Scientist: The target is ribosomal silencing factor RsfS: MESLEIAKIAAQTAHEVKADDVLILDVRDMTTVCDYFVIASAPTRIQTKDIARKMEQALEIEGVAKSRIQGRDEASWILLDYGMVVLHVFLTQEREFYDLEGRWSDAEIIFDSNTLSV

The starting antibody Fv, numbered sequentially along each chain, is: VH: EVQLVESGGGVVQPGRSLRLSCAASGFTFSSYAMHWVRQAPGKGLEWVAVIWNDGSKKYYADSVKGRFTISRDNSKSTLYLQMNNLRAEDTAVYYCARDLGSNTIFLYLGEYILLYWGQGTLVTVSS VL: QSVLTQPPSVSAAPGQKVTISCSGSSSNIESRTVSWYQQLPGTAPKLLIYDNNKRPSGIPDRFSGSKSGTSATLGITGLQTGDEADYYCGTTIRKTMQEVFGGGTKLTVL

Modelled complex:
């Protein structure tokens, strides 16, 4: 499965389970680290854990290999590394503090849950 | 107390190999990216390589690509630099350094910050 | 021909202020953060400034950093003879995930 499809499934899943401010950033022309960041947040640690679990489940159903994961127990920032796609699920205040999307502000936004058309 | 102790330096002839080690203590080694930085006698700093905290990503300066390999053993809290096909221009003091962040967010911000440094080990490549 | 350009040397008297410049480009300093390192004679480098203007614990506030456009500046006030050292700026090249240092600036306190 192509990296953009992985990113889209993850972002769509996060949006469907009511994650806040879901973004896909295209970083392919900016770095060799990966192709896409998927960024989402929620106001509680329980919600961040649930979003991350739902993203994992959706990708597993599609046959995507399991991620390497960091930060699940603390759940203030959960990182799911699928190789060329990296998922970031933040507690809202941690997202504001680290400002990941601001540090990559010249990246193209492929998906933004706040601007979706019906 | 964070400590980084390099070893394995010495005098070698061109074309030979040498392996450097950096023993780390006083922190959770597996949580941090680690760097090698070198300094030729009388010259400035030259960044050599980084390995991310879990070993998943490694990056090298163009001057050493294909000749040097960075690695780590998190169970031994030890960083390594395997240096093959050594040249006279590789003569330098080699420092290991620990990145600042205790989590991976700083690495995905695309920013390295070399907070703690070892004392260095001298590598001399001469015939 | 360093990616980051620093003056080779600067000097000032004890108690005075000095600034050290670091010039880069839109692909490094402008879009990334800058760190500054001090290397006292015969010692390993030490981090002075990170994230353009932040000091790690133990660094006195007479050391300051700033960034504007493609250039960064280290400021040192109240110069002391113990500040004689080489000073290096550093930044990460995001495209390659490589770190680069400037050529270094030798500070002499006269």
């Amino acid at each position: 499965m192509e990296s953009l499809e992985i990113a889209k499934i993850a972002a769509q899943t996060a949006h469907e389970v009511k994650a806040d401010d879901v973004l896909i950033l295209d970083v392919r022309d900016m770095t060799t680290v990966c192709d896409y960041f998927v960024i989402a947040s929620a106001p509680t640690r329980i919600q961040t854990k649930d979003i991350a679990r739902k993203m994992e489940q959706a990708l597993e159903i599609e046959g995507v290999a399991k991620s390497r994961i960091q930060g699940r127990d603390e759940a203030s920032w959960i990182l799911l590394d699928y190789g060329m796609v990296v998922l970031h699920v933040f507690l809202t205040q941690e997202r504001e503090f680290y400002d990941l999307e601001g540090r990559w502000s010249d990246a193209e936004i492929i998906f933004d849950s706040n601007t979706l058309s019906v | 107390e964070v400590q980084l102790v390099e070893s394995g330096g010495g005098v070698v002839q061109p074309g030979r190999s040498l392996r450097l080690s950096c023993a780390a203590s006083g922190f959770t080694f597996s949580s941090y990216a680690m760097h090698w930085v070198r300094q030729a006698p009388g010259k400035g700093l030259e960044w050599v390589a980084v390995i991310w905290n879990d070993g998943s990503k490694k990056y090298y300066a163009d001057s050493v690509k294909g000749r040097f390999t960075i690695s780590r053993d998190n169970s031994k809290s030890t960083l390594y630099l395997q240096m093959n096909n050594l040249r006279a221009e590789d003569t330098a003091v080699y420092y290991c350094a620990r990145d600042l962040g205790s989590n991976t967010i700083f690495l995905y911000l695309g920013e390295y910050i070399l907070l703690y440094w070892g004392q260095g080990t001298l590598v001399t490549v001469s015939s | 021909q360093s990616v980051l350009t620093q003056p080779p040397s600067v000097s000032a008297a004890p108690g005075q202020k000095v600034t050290i410049s670091c010039s880069g480009s839109s692909s490094n300093i402008e879009s990334r953060t800058v760190s500054w390192y001090q290397q006292l004679p015969g010692t390993a480098p030490k981090l002075l400034i990170y994230d353009n203007n932040k000091r790690p614990s133990g660094i006195p506030d007479r050391f300051s950093g700033s960034k504007s456009g493609t250039s960064a500046t280290l400021g040192i006030t109240g110069l002391q003879t113990g500040d004689e050292a080489d000073y290096y700026c550093g930044t990460t090249i995001r495209k390659t995930m490589q770190e680069v240092f400037g050529g270094g600036t030798k500070l002499t306190v006269l």

All structures and binding effects discussed here are computed, not measured.

What does lysine in place of VL Ile29 do?

Colleague: It makes a better predicted binder and becomes the baseline. Neither residue holds a steady target contact, so the benefit may be indirect. Elsewhere, VH Thr104 and Ile105 gain contacts with target Gln70, while VH Ser56 loses its hydrogen bond to target Arg68.

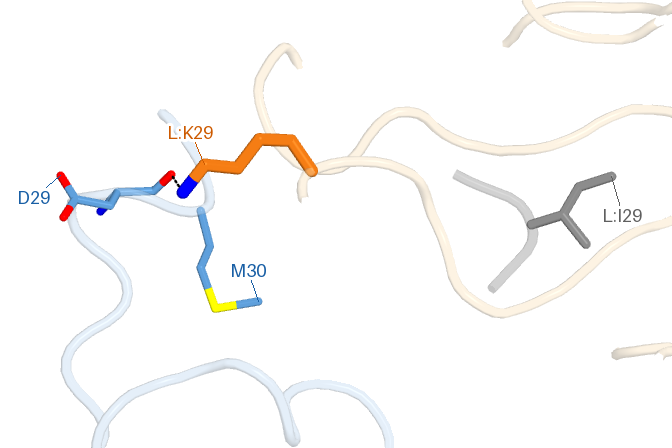
Lysine (orange) in place of VL Ile29 (gray, overlaid on the new pose), with target Asp29 and Met30 in blue. These views use one predicted model apiece and draw its polar contacts as dashes; only those that persist from model to model count as bonds in the text.

Scientist: And arginine in place of VH Ile105, with aspartate in place of VL Glu30?

Colleague: The predicted effect is strongly positive, and both edits are kept. Arginine retains isoleucine's packing against target Gln70, Trp77 and Leu79, adding hydrogen bonds to Gln70 and the Trp77 backbone. Its long stem and polar tip seem suited to this mixed surface. VL position 30 makes no lasting contact either way, though this variant cannot apportion credit.

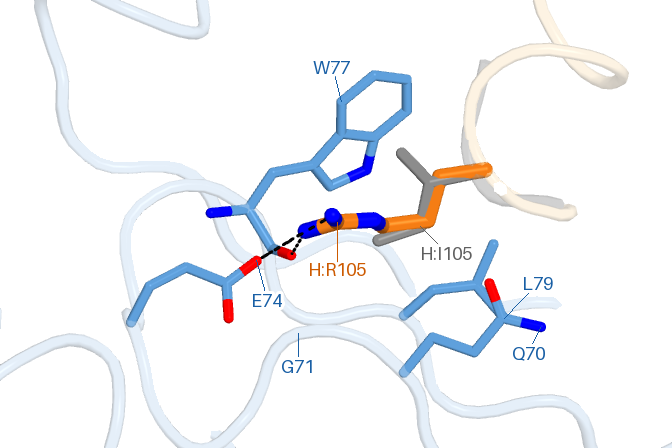
Arginine in place of VH Ile105, with target Gln70, Glu74, Trp77 and Leu79.

Scientist: What about tyrosine in place of VH Asp54, plus aspartate in place of VL Lys95?

Colleague: That variant is a poorer predicted binder. Tyrosine trades a salt bridge with target Arg68 for packing. VL position 95 loses hydrogen bonds to the backbones of target Asp29 and Thr32, keeping the one to Met30. Either edit could be responsible.

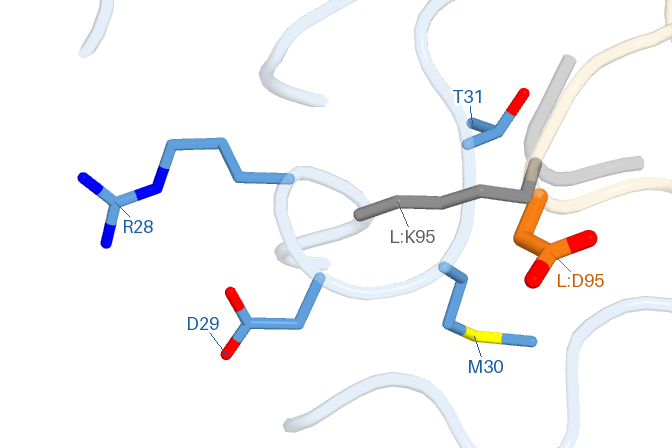
Aspartate in place of VL Lys95, with target Arg28, Asp29, Met30 and Thr31.

Scientist: Leucine in place of VH Arg105?

Colleague: It is predicted to be very harmful. Leucine still lies against target Trp77 and reaches Phe90 and Leu100, but gives up Gln70, Leu79 and both hydrogen bonds. Hydrophobic packing alone apparently cannot match arginine here.

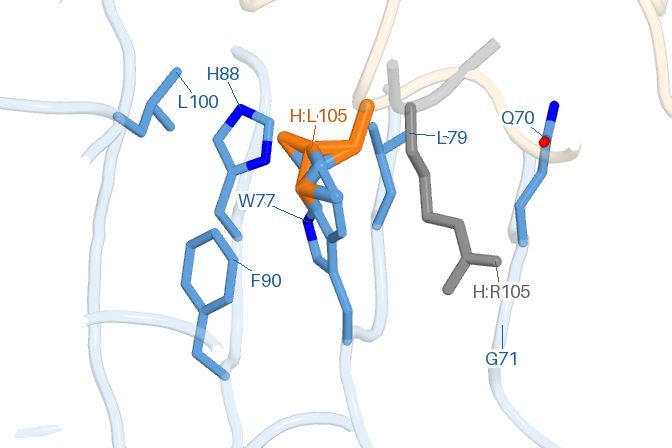
Leucine in place of VH Arg105, with target Gln70, Trp77, Leu79, Phe90 and Leu100.

Scientist: How about tryptophan in place of VH Asp54 and glutamine in place of VL Arg32?

Colleague: The pair is predicted to be harmless but no improvement, so the baseline stands. Tryptophan spreads across target Arg68, Gln70 and Asp81, perhaps offsetting the lost salt bridge. Neither residue at VL position 32 engages the target steadily, while VL Lys29 gains a salt bridge to target Asp106.

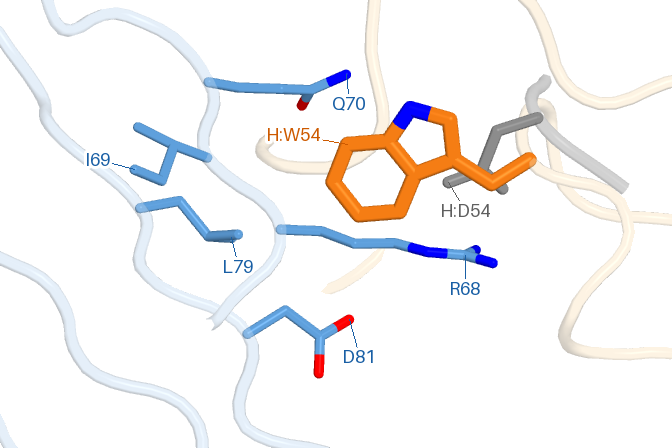
Tryptophan in place of VH Asp54, with target Arg68, Gln70 and Asp81.

Scientist: What happens with glutamine in place of VH Leu109?

Colleague: The variant is a much poorer predicted binder. Leucine nestles against target Trp77, Tyr98 and Arg103, whereas glutamine keeps only Arg103. The binder shifts, and VH Thr104 and Arg105 lose their hydrogen bonds to the target. This aromatic patch probably needs a nonpolar partner.

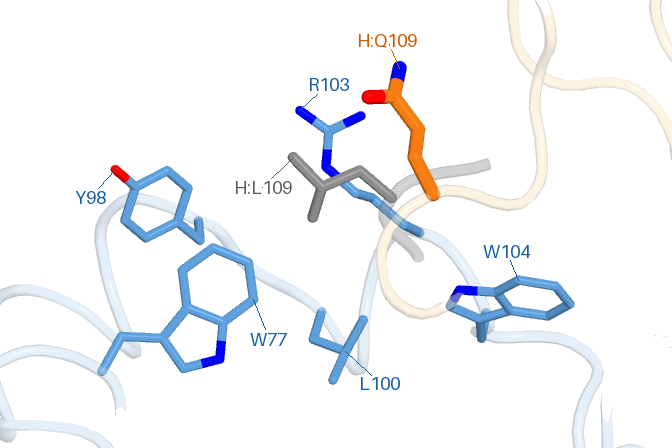
Glutamine in place of VH Leu109, with target Trp77, Tyr98 and Arg103.

Scientist: And alanine in place of VH Leu109, alongside glutamate in place of VH Tyr59?

Colleague: The predicted effect is strongly negative. Alanine only grazes target Leu100, Arg103 and Trp104, and glutamate loses tyrosine's light touch on target Thr32 and Val33. Alanine is plausibly too small to fill leucine's space, although the glutamate may share the blame.

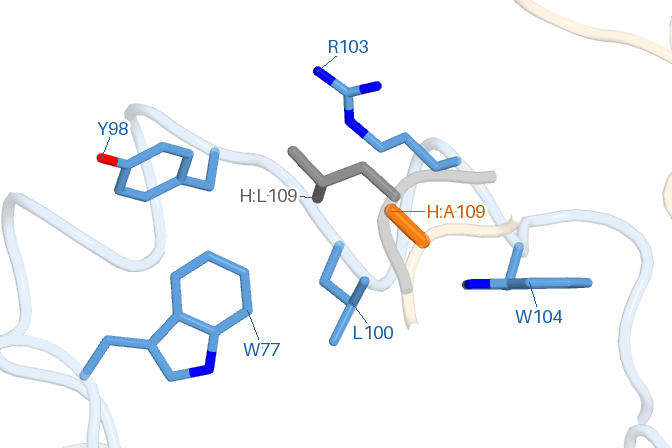
Alanine in place of VH Leu109, with target Trp77, Tyr98, Leu100, Arg103 and Trp104.

Scientist: Arginine in place of VH Lys57, with methionine in place of VH Tyr108?

Colleague: Together they are predicted to be helpful, and both enter the baseline. Arginine preserves lysine's contacts with target Val33, adding a hydrogen bond to the Gly83 backbone and a salt bridge to Asp81. Flexible methionine fills the same largely hydrophobic pocket as tyrosine, formed by target Val33, Phe37, Leu79, Val86 and His88. Their separate contributions are unknown.

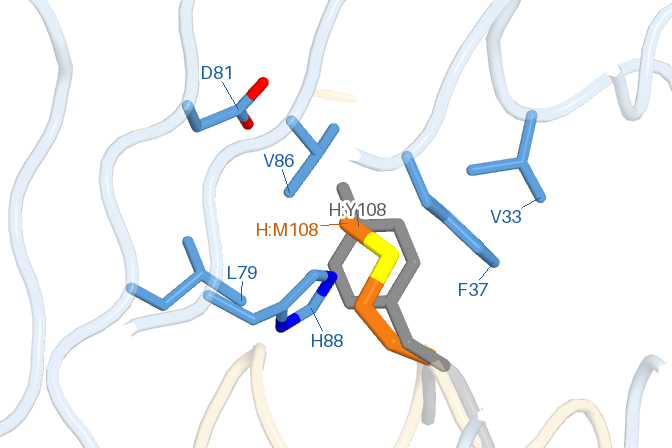
Methionine in place of VH Tyr108, with target Val33, Phe37, Leu79, Val86 and His88.

Scientist: What does glycine in place of VH Arg57 do?

Colleague: It gives a far poorer predicted binder. Without a side chain, the links to target Val33, Asp81 and Gly83 vanish, and VH Ser56 and Thr104 lose packing too. Arginine appears to anchor this part of the interface.

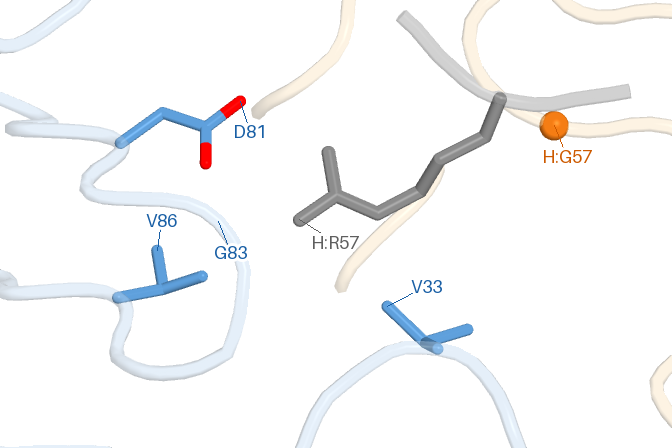
Glycine in place of VH Arg57, with target Val33, Asp81 and Gly83.

Scientist: How do arginine in place of VH Ser56 and isoleucine in place of VH Thr104 fare?

Colleague: Their predicted effect is negative. Like serine, arginine rests against target Arg68, but it brings positive charges together, and VH Asp54 loses its salt bridge there. Isoleucine matches threonine's packing on target Gln70 and Leu79. Repulsion is a likely cause, though neither edit is isolated.

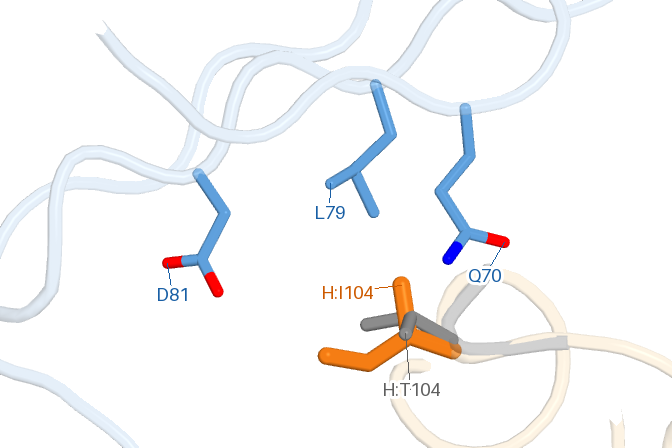
Isoleucine in place of VH Thr104, with target Gln70, Leu79 and Asp81.

Scientist: Tryptophan in place of VL Arg94?

Colleague: That edit is predicted to be severely harmful. The contacts with target Thr31 and Trp104 survive, but the hydrogen bond to the target Arg103 backbone goes. The ring presumably cannot reproduce the reach of arginine's polar tip.

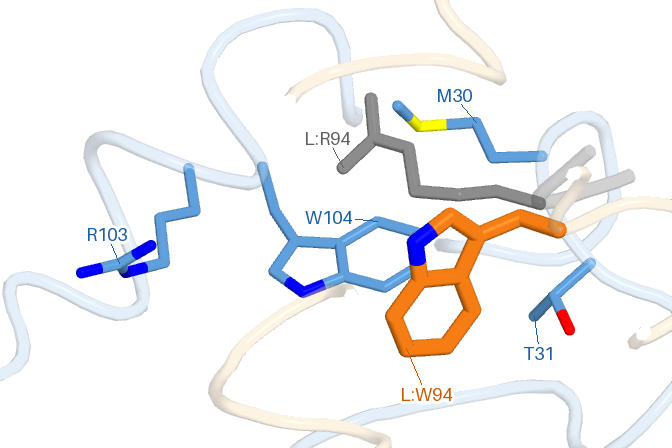
Tryptophan in place of VL Arg94, with target Thr31, Arg103 and Trp104.

Scientist: What about threonine in place of VH Asn103, with glutamine in place of VL Arg32?

Colleague: The combination is a poorer predicted binder. Threonine hydrogen-bonds to target Gln70, which asparagine only brushes, but VH Thr104 stops packing there. In this baseline VL Arg32 leans on target Arg103, and glutamine does not. The losses may outweigh the new bonding.

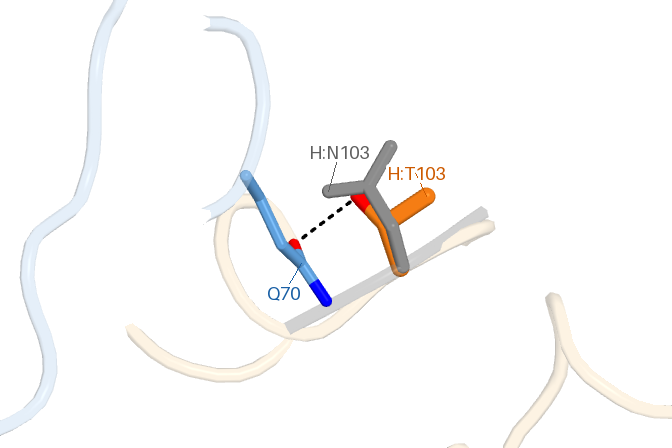
Threonine in place of VH Asn103, with target Gln70.

Scientist: And leucine in place of VH Thr104, again with glutamine in place of VL Arg32?

Colleague: This pair is predicted to be harmful. Leucine keeps the packing on target Gln70 and Leu79, adding contact with Asp81 and a bond from its backbone to Gln70. Glutamine again lets go of target Arg103. That recurring loss is suggestive, but a nonpolar group beside charged Asp81 could also be costly.

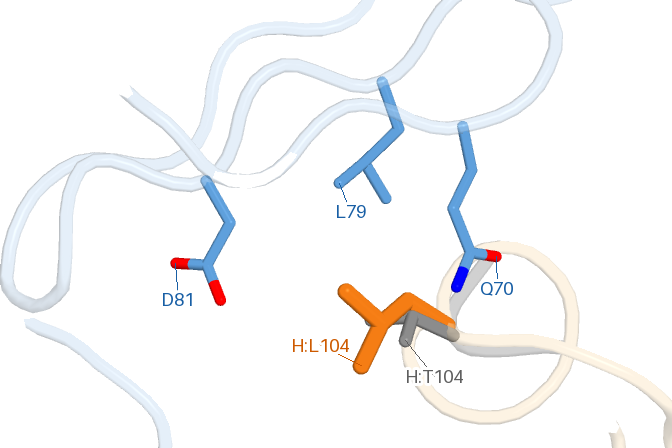
Leucine in place of VH Thr104, with target Gln70, Leu79 and Asp81.

Scientist: Arginine in place of VH Asn53, plus serine in place of VL Thr96?

Colleague: The predicted effect is markedly negative. Arginine presses against target Gln70, which asparagine scarcely reaches, while VH Thr104 loses its packing on target Gln70 and Leu79. Serine, like threonine, just skims target Thr32. Crowding is possible, but the contacts do not fully explain so large a drop.

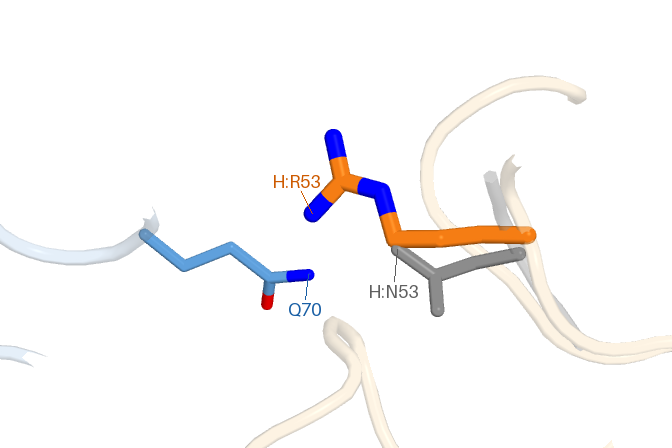
Arginine in place of VH Asn53, with target Gln70.

Scientist: Which design comes out best overall?

Colleague: The baseline carrying VH Arg57, Arg105 and Met108 with VL Lys29 and Asp30, a far better predicted binder than the start: VH: EVQLVESGGGVVQPGRSLRLSCAASGFTFSSYAMHWVRQAPGKGLEWVAVIWNDGSRKYYADSVKGRFTISRDNSKSTLYLQMNNLRAEDTAVYYCARDLGSNTRFLMLGEYILLYWGQGTLVTVSS VL: QSVLTQPPSVSAAPGQKVTISCSGSSSNKDSRTVSWYQQLPGTAPKLLIYDNNKRPSGIPDRFSGSKSGTSATLGITGLQTGDEADYYCGTTIRKTMQEVFGGGTKLTVL

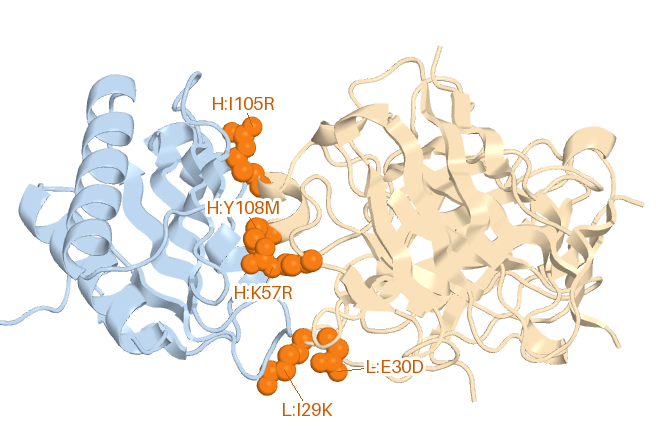
The final complex, with the target pale blue, the binder pale orange and changed side chains as orange spheres.

Scientist: So what does this target want from a binder?

Colleague: The predictions favor hydrophobic packing bordered by long, hydrogen-bonding side chains. VH position 108 suits methionine or tyrosine in the pocket around target Phe37, and VH position 109 suits leucine against target Trp77. Arginine is favored at VH position 105 for target Gln70 and Trp77, at VH position 57 for target Val33, Asp81 and Gly83, and at VL position 94 for the target Arg103 backbone. The predictions argue against removing those arginines or making VH position 109 polar. More tentatively, from paired edits, avoid shrinking that leucine, placing positive charge beside target Arg68, or disturbing VL Lys95's hold on the target backbone.